Student: The target is a MafI family immunity protein from Streptomyces.

Target sequence: MTQSQDLTPGGIEPLTAELLRLCRQLDRAERPEDLANILTPIVDRSHGALHLIAQIFDVIATTCADFALQDPYANDLQDLCCDAYSELATHRDRFNGLDEQFRTFSPDVTRIPRGQRPVRPW

Starting minibinder: MSLRERALNFLQELADWADEKAKEKAGSKEEKLYLHVKSQGKRFKRMVKKIPDLDVPELARRILEQLKKYGSNPDVGKILREKGEKMLQ

Here is the predicted structure of the unmutated complex.
Amino acid sequence: MTQSQDLTPGGIEPLTAELLRLCRQLDRAERPEDLANILTPIVDRSHGALHLIAQIFDVIATTCADFALQDPYANDLQDLCCDAYSELATHRDRFNGLDEQFRTFSPDVTRIPRGQRPVRPW
Amino acid sequence: MSLRERALNFLQELADWADEKAKEKAGSKEEKLYLHVKSQGKRFKRMVKKIPDLDVPELARRILEQLKKYGSNPDVGKILREKGEKMLQ
């Protein structure tokens, strides 16, 4: 039954499936350009997946600030999420332009034959 | 002065001010709010110290919007208008 606020409990399954699909696509990449194309929506500073994941923790931290009016334990979780946001935002910035770096390779660069690659569990 | 430095200064000022208000209002129903504002000022200051430079303008704006939730208290509202809004400019 839907609550008055839609707190979508099933919302994570599509995200998890997309992340797994990205892992498979990255493993299927044959050239640096293939990696670059997949990486662009991950590393884009303004709209990429790393930015959005960092923002989740910013939103949680802000929400914890409200909870802390009632239960000071929420301040500890606020601190944890503020730190997570800061750390993730820093990593996001370290990877800014990683997609473009892969675009600088010679188009002749490619992977070893598939039979010589590791077997992935997914 | 950089926006980061202005935000850090405002948040320290807010925390110090809220600490004094909490002492003035000790034992009143308002004390809890002032202690909360003090705590939030300190925690947001720590966050602003650690965030990358390019994130600071949006973070400072979001921090002020969060603090404005307490602005129904007239004294909190006043410092946010007089000092908080000024930090963004």

Tutor: All structures and binding effects here are computed, not measured.

Student: Is Lys69Gln in the binder a neutral change for binding?

Tutor: No, it's predicted to be detrimental. Lys69, on the binder's third helix, forms a salt bridge with target Asp66. Uncharged glutamine cannot replace that bridge, and the mutant has no reliable docking position.

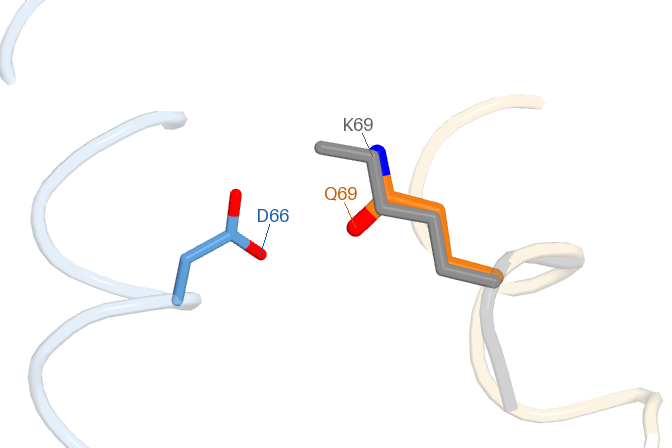
Lys69Gln beside Asp66, with the old side chain gray, the new one orange and target residues blue. Here and below, any dashes link polar atoms that lie close in one sampled model; a bond that most other predictions lack is treated as absent in the text.

Student: Tell me whether Lys50Asn affects binding.

Tutor: It seems to: predicted binding weakens sharply. Lys50, on the second helix, pairs with target Asp83, while its backbone hydrogen-bonds to target Ser86. The mutant's placement is uncertain, but asparagine probably lacks both the reach and the charge for Asp83.

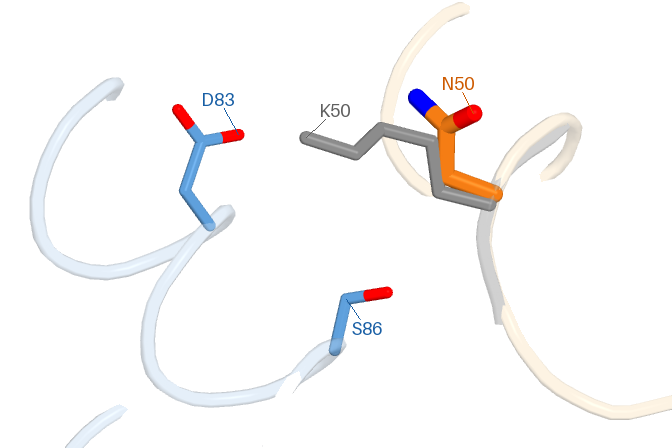
Lys50Asn, overlaid on the earlier pose, with target Asp83 and Ser86.

Student: Suppose Gln40Tyr were introduced. What would happen?

Tutor: Binding would probably weaken greatly. Gln40, on the second helix, rests against target Ala65 and hydrogen-bonds to target Gln78. No convincing complex emerges with tyrosine, whose rigid ring may not fit where the slender amide does.

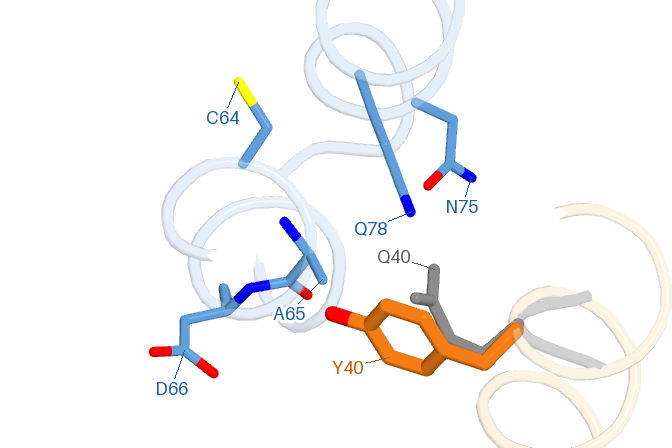
Gln40Tyr, overlaid on the earlier pose, with target Ala65, Asn75 and Gln78.

Student: Is Tyr70Arg worth pursuing?

Tutor: No, it's predicted to bind far worse, without a settled pose. Tyr70, on the third helix, lies against target Leu69. That greasy neighbor presumably suits a ring better than a charged group.

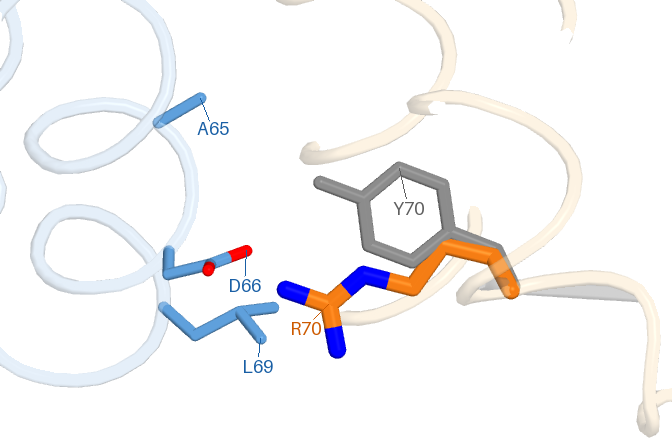
Tyr70Arg, overlaid on the earlier pose, with target Ala65, Asp66 and Leu69.

Student: Do His36Val and Arg46Tyr together damage the interface?

Tutor: Yes, binding likely suffers badly. On the second helix, His36 covers target Ala68 and Leu69, and Arg46 pairs with target Asp83. Valine is shorter and tyrosine uncharged, so either could explain why the mutant fails to dock convincingly.

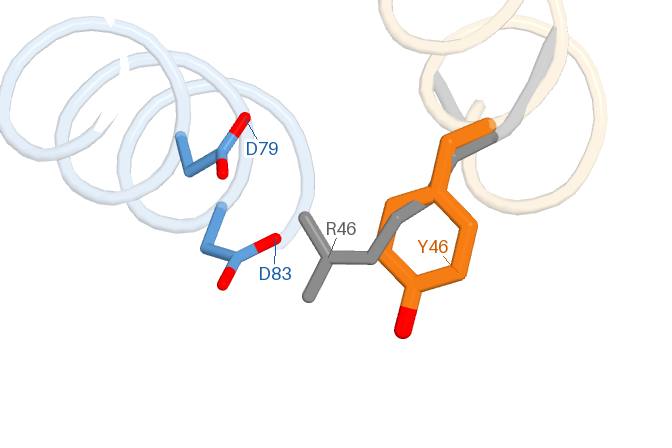
Arg46Tyr, overlaid on the earlier pose, with target Asp79 and Asp83.

Student: Is Phe44Tyr with Asp55Leu a neutral combination?

Tutor: No, it's predicted to be very detrimental, leaving the pose uncertain. Phe44, on the second helix, only grazes target Gln78. Asp55, on the third, bridges target Arg45 and Arg92 and hydrogen-bonds to target Tyr85, despite nearby target Asp93. Leucine can make none of those bonds, though this mutant cannot separate the substitutions.

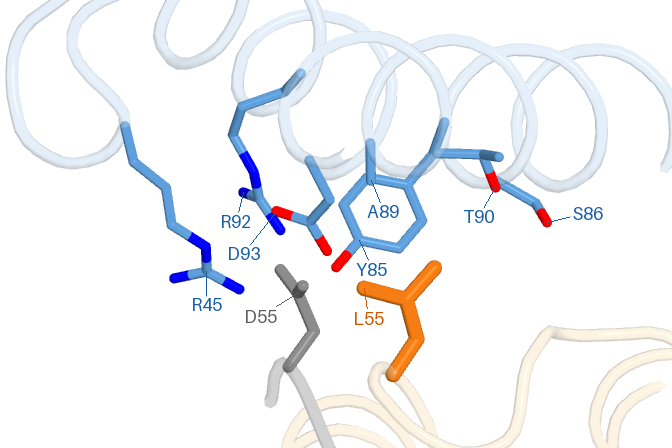
Asp55Leu with target Arg45, Tyr85, Arg92 and Asp93.

Student: Does Arg62Trp affect binding?

Tutor: It seems to: computed binding drops steeply. Arg62, on the third helix, forms a salt bridge with target Asp58. Tryptophan brings bulk without charge, which may be why no dependable pose appears.

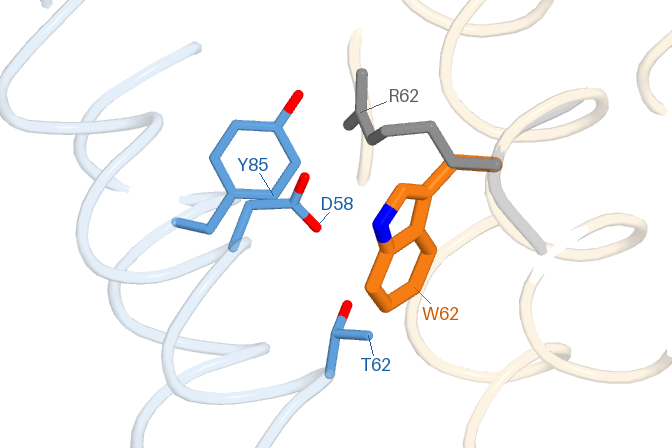
Arg62Trp, overlaid on the earlier pose, with target Asp58, Thr62 and Tyr85.

Student: Suppose Leu54Gly and Glu58Gln were introduced together?

Tutor: Binding would likely improve, and this becomes the working design. Both lie on the third helix. Leu54 leans on target Arg45, which glycine hardly reaches. Glu58 has no steady partner, while glutamine brushes target Gln55. Shedding bulk or negative charge may help, but these faint contacts don't explain the gain or show which substitution earns it.

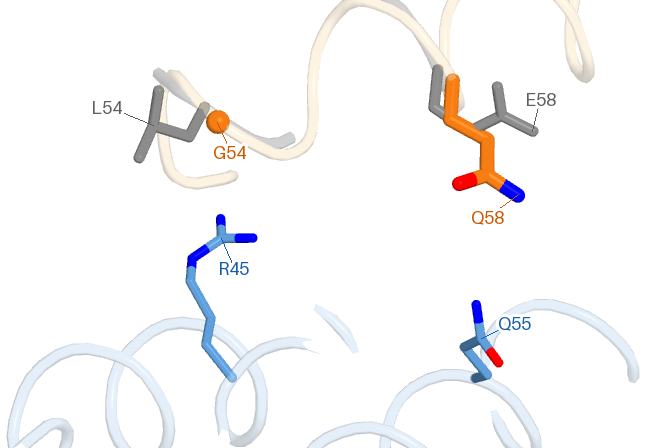
Leu54Gly and Glu58Gln with target Arg45 and Gln55.

Student: Is Phe44Tyr, without the substitution at 55, worth pursuing?

Tutor: Yes, it's predicted to bind better, and it joins the working design. The ring still skims target Gln78, and now target Ala65 too. Binder Gln40 gains a hydrogen bond to target Asn75, while binder Gln66 loses its bond to target Asp66, so the benefit may be indirect. This also points to Asp55Leu as the earlier pair's likely problem.

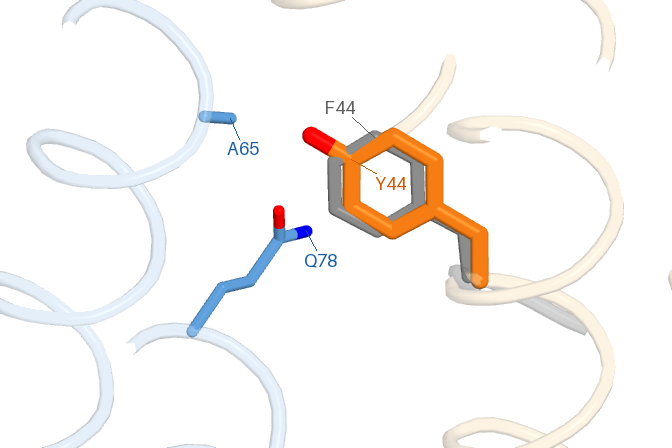
Phe44Tyr with target Ala65 and Gln78.

Student: Would you be able to tell me whether Leu59Glu damages the interface?

Tutor: No, binding likely holds about level, and Leu59 stays. This third-helix leucine has no steady target contact. Glutamate lies against target Tyr85 and hydrogen-bonds to it, while binder Ile51 and Arg62 gain contacts with target Ser86 and Gln55, respectively. Repulsion from nearby target Asp58 may cancel those gains.

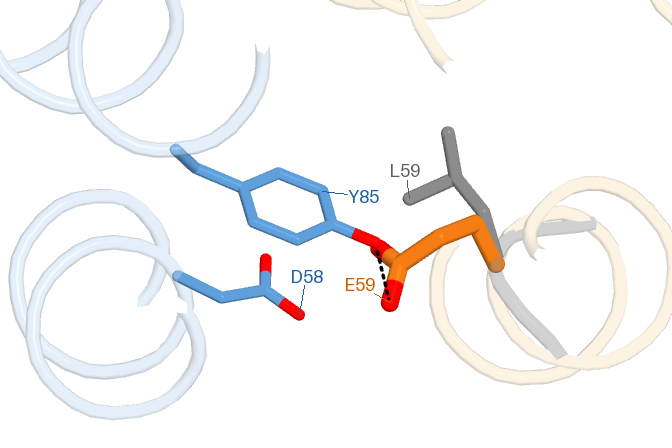
Leu59Glu with target Asp58 and Tyr85.

Student: Are Arg62Leu and Tyr70Val neutral together?

Tutor: No, they're predicted to be strongly detrimental, with no trustworthy pose. In the working design, Arg62 pairs with target Asp58 and hydrogen-bonds to target Thr62, neither of which leucine can do. Tyr70 now only brushes target Ala65, Asp66 and Leu69, but shrinking it could also contribute.

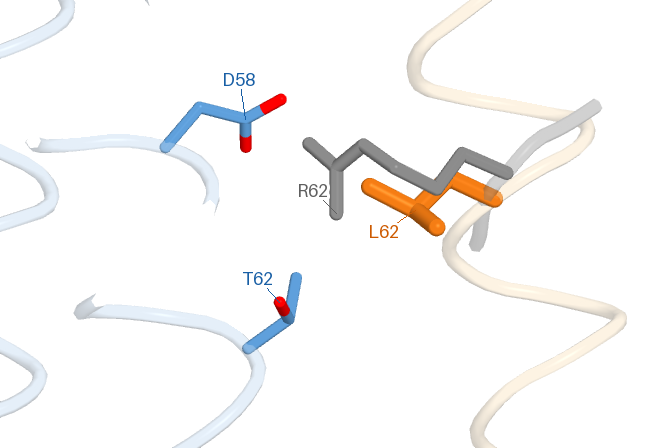
Arg62Leu with target Asp58 and Thr62.

Student: Tell me whether Met1Pro affects binding.

Tutor: It doesn't appear to in the predictions, so Met1 stays. Neither residue, at the binder's amino terminus, makes lasting contact with the target.

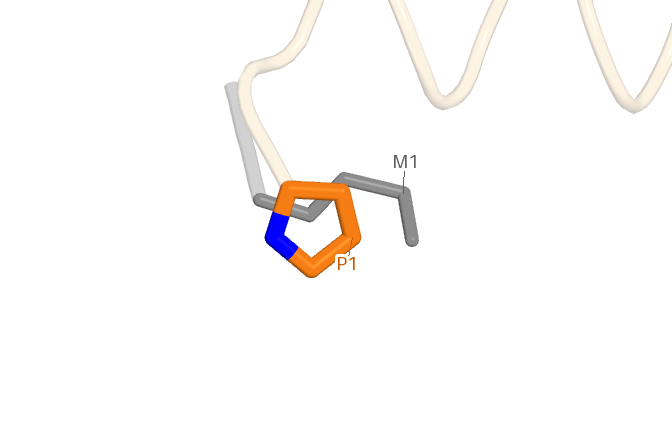
Met1Pro, with no target residue close enough to draw.

Student: What would happen with Gly54Glu?

Tutor: Binding would probably weaken. Glutamate packs against target Arg45, which glycine scarcely touches, but forms no salt bridge with it and approaches target Asp93. Like-charge repulsion plausibly outweighs the added contact.

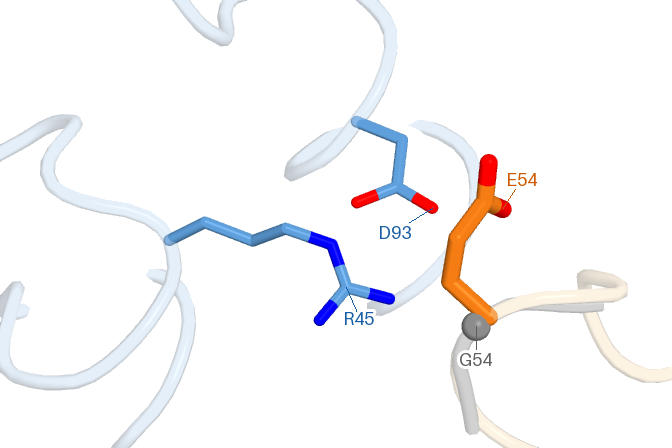
Gly54Glu with target Arg45 and Asp93.

Student: Is Arg62Tyr worth pursuing?

Tutor: No, it's expected to bind far worse, and its placement is unresolved. A hydroxyl could in principle hydrogen-bond to target Thr62, but cannot reproduce arginine's salt bridge to target Asp58. As with tryptophan, the missing charge is the likely cause.

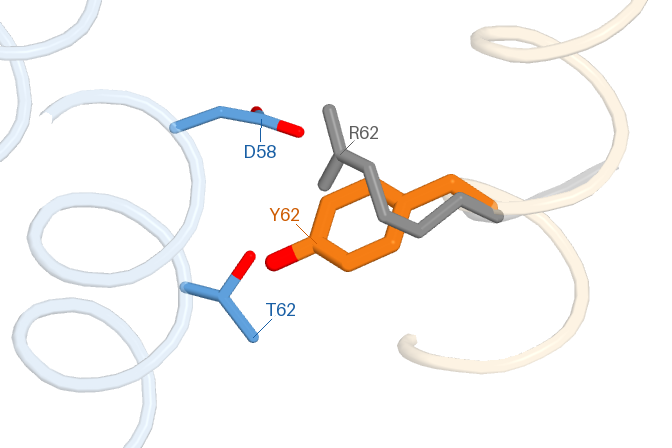
Arg62Tyr, overlaid on the earlier pose, with target Asp58 and Thr62.

Student: Does Arg43Lys damage the interface?

Tutor: Yes, binding likely suffers. Arg43, on the second helix, lies against target Asn75 and pairs with target Asp79. Lysine keeps both contacts, touches target Gln78 and hydrogen-bonds to the Asn75 backbone, and binder Ile51 gains contact with target Ser86. However, binder Gln40 loses its bond to Asn75. That loss may matter, though the contacts don't clearly explain the decline.

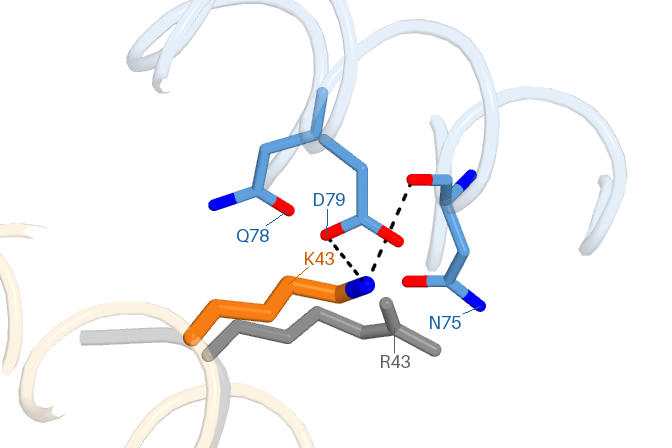
Arg43Lys with target Asn75, Gln78 and Asp79.

Student: Is Gln40Lys with Tyr44Phe a neutral change?

Tutor: No, it's predicted to be severely detrimental, with no credible docking. Gln40's amide can donate and accept hydrogen bonds with target Asn75 and Gln78, whereas lysine only donates. Tyr44Phe also undoes an earlier gain beside target Ala65 and Gln78, so both may contribute.

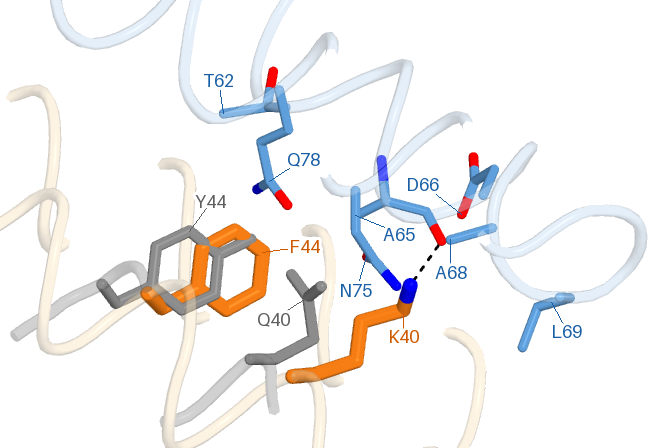
Gln40Lys and Tyr44Phe with target Ala65, Asn75 and Gln78.

Student: Tell me whether Lys50Gln with Arg62Met affects binding.

Tutor: It seems to: modelled binding falls sharply, and the pose becomes unreliable. Both replacements are flexible but uncharged, so they cannot sustain the salt bridges from Lys50 to target Asp83 and from Arg62 to target Asp58. Their separate effects are unknown.

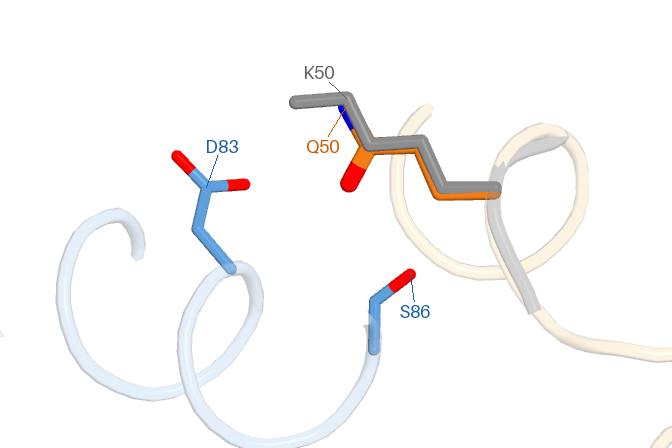
Lys50Gln, overlaid on the earlier pose, with target Asp83 and Ser86.

Student: Suppose Met47Leu were introduced?

Tutor: Binding would likely improve, so the working design takes it. Leucine, on the second helix, sits against target Cys82 and Tyr85 just as methionine does, and binder Ile51 gains contact with target Ser86. The branched, less flexible side chain may fit this hydrophobic patch more snugly.

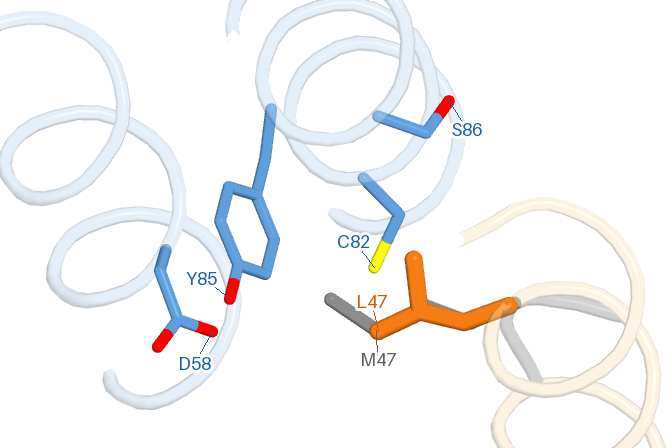
Met47Leu with target Cys82, Tyr85 and Ser86.

Student: Which design comes out best overall?

Tutor: The one carrying Phe44Tyr, Met47Leu, Leu54Gly and Glu58Gln. It is predicted to bind far better than the start, with a confidently modelled interface.

Final sequence: MSLRERALNFLQELADWADEKAKEKAGSKEEKLYLHVKSQGKRYKRLVKKIPDGDVPQLARRILEQLKKYGSNPDVGKILREKGEKMLQ

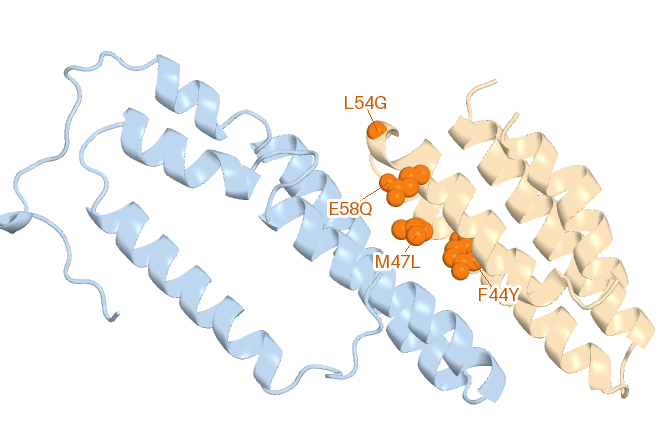
The final complex, with the target pale blue, the binder pale orange and side chains that differ from the start as orange spheres.

Student: What does this target want from a binder?

Tutor: The predictions favor positive side chains facing its helical aspartates: binder Arg62 for Asp58, Lys69 for Asp66, Arg43 for Asp79, and Arg46 and Lys50 for Asp83. The evidence is clearest at 50, 62 and 69, and at 43 arginine beats lysine. Binder Asp55 supplies the opposite charge for target Arg45 and Arg92.

Among these charges, the predictions favor an amide at binder position 40 for target Asn75 and Gln78, tyrosine at 44 and 70, and leucine at 47 against target Cys82 and Tyr85. Binder His36 covers target Ala68 and Leu69, while Ile51 and Pro52 cover target Tyr85, Ser86 and Ala89. Glycine at 54 with glutamine at 58 is favored as a pair.

Avoid neutralizing the salt bridges, replacing Gln40 with a bulky ring, or placing an acid at 54 near target Asp93. Extra contacts alone do not guarantee better predicted binding, especially when they bring like charges together.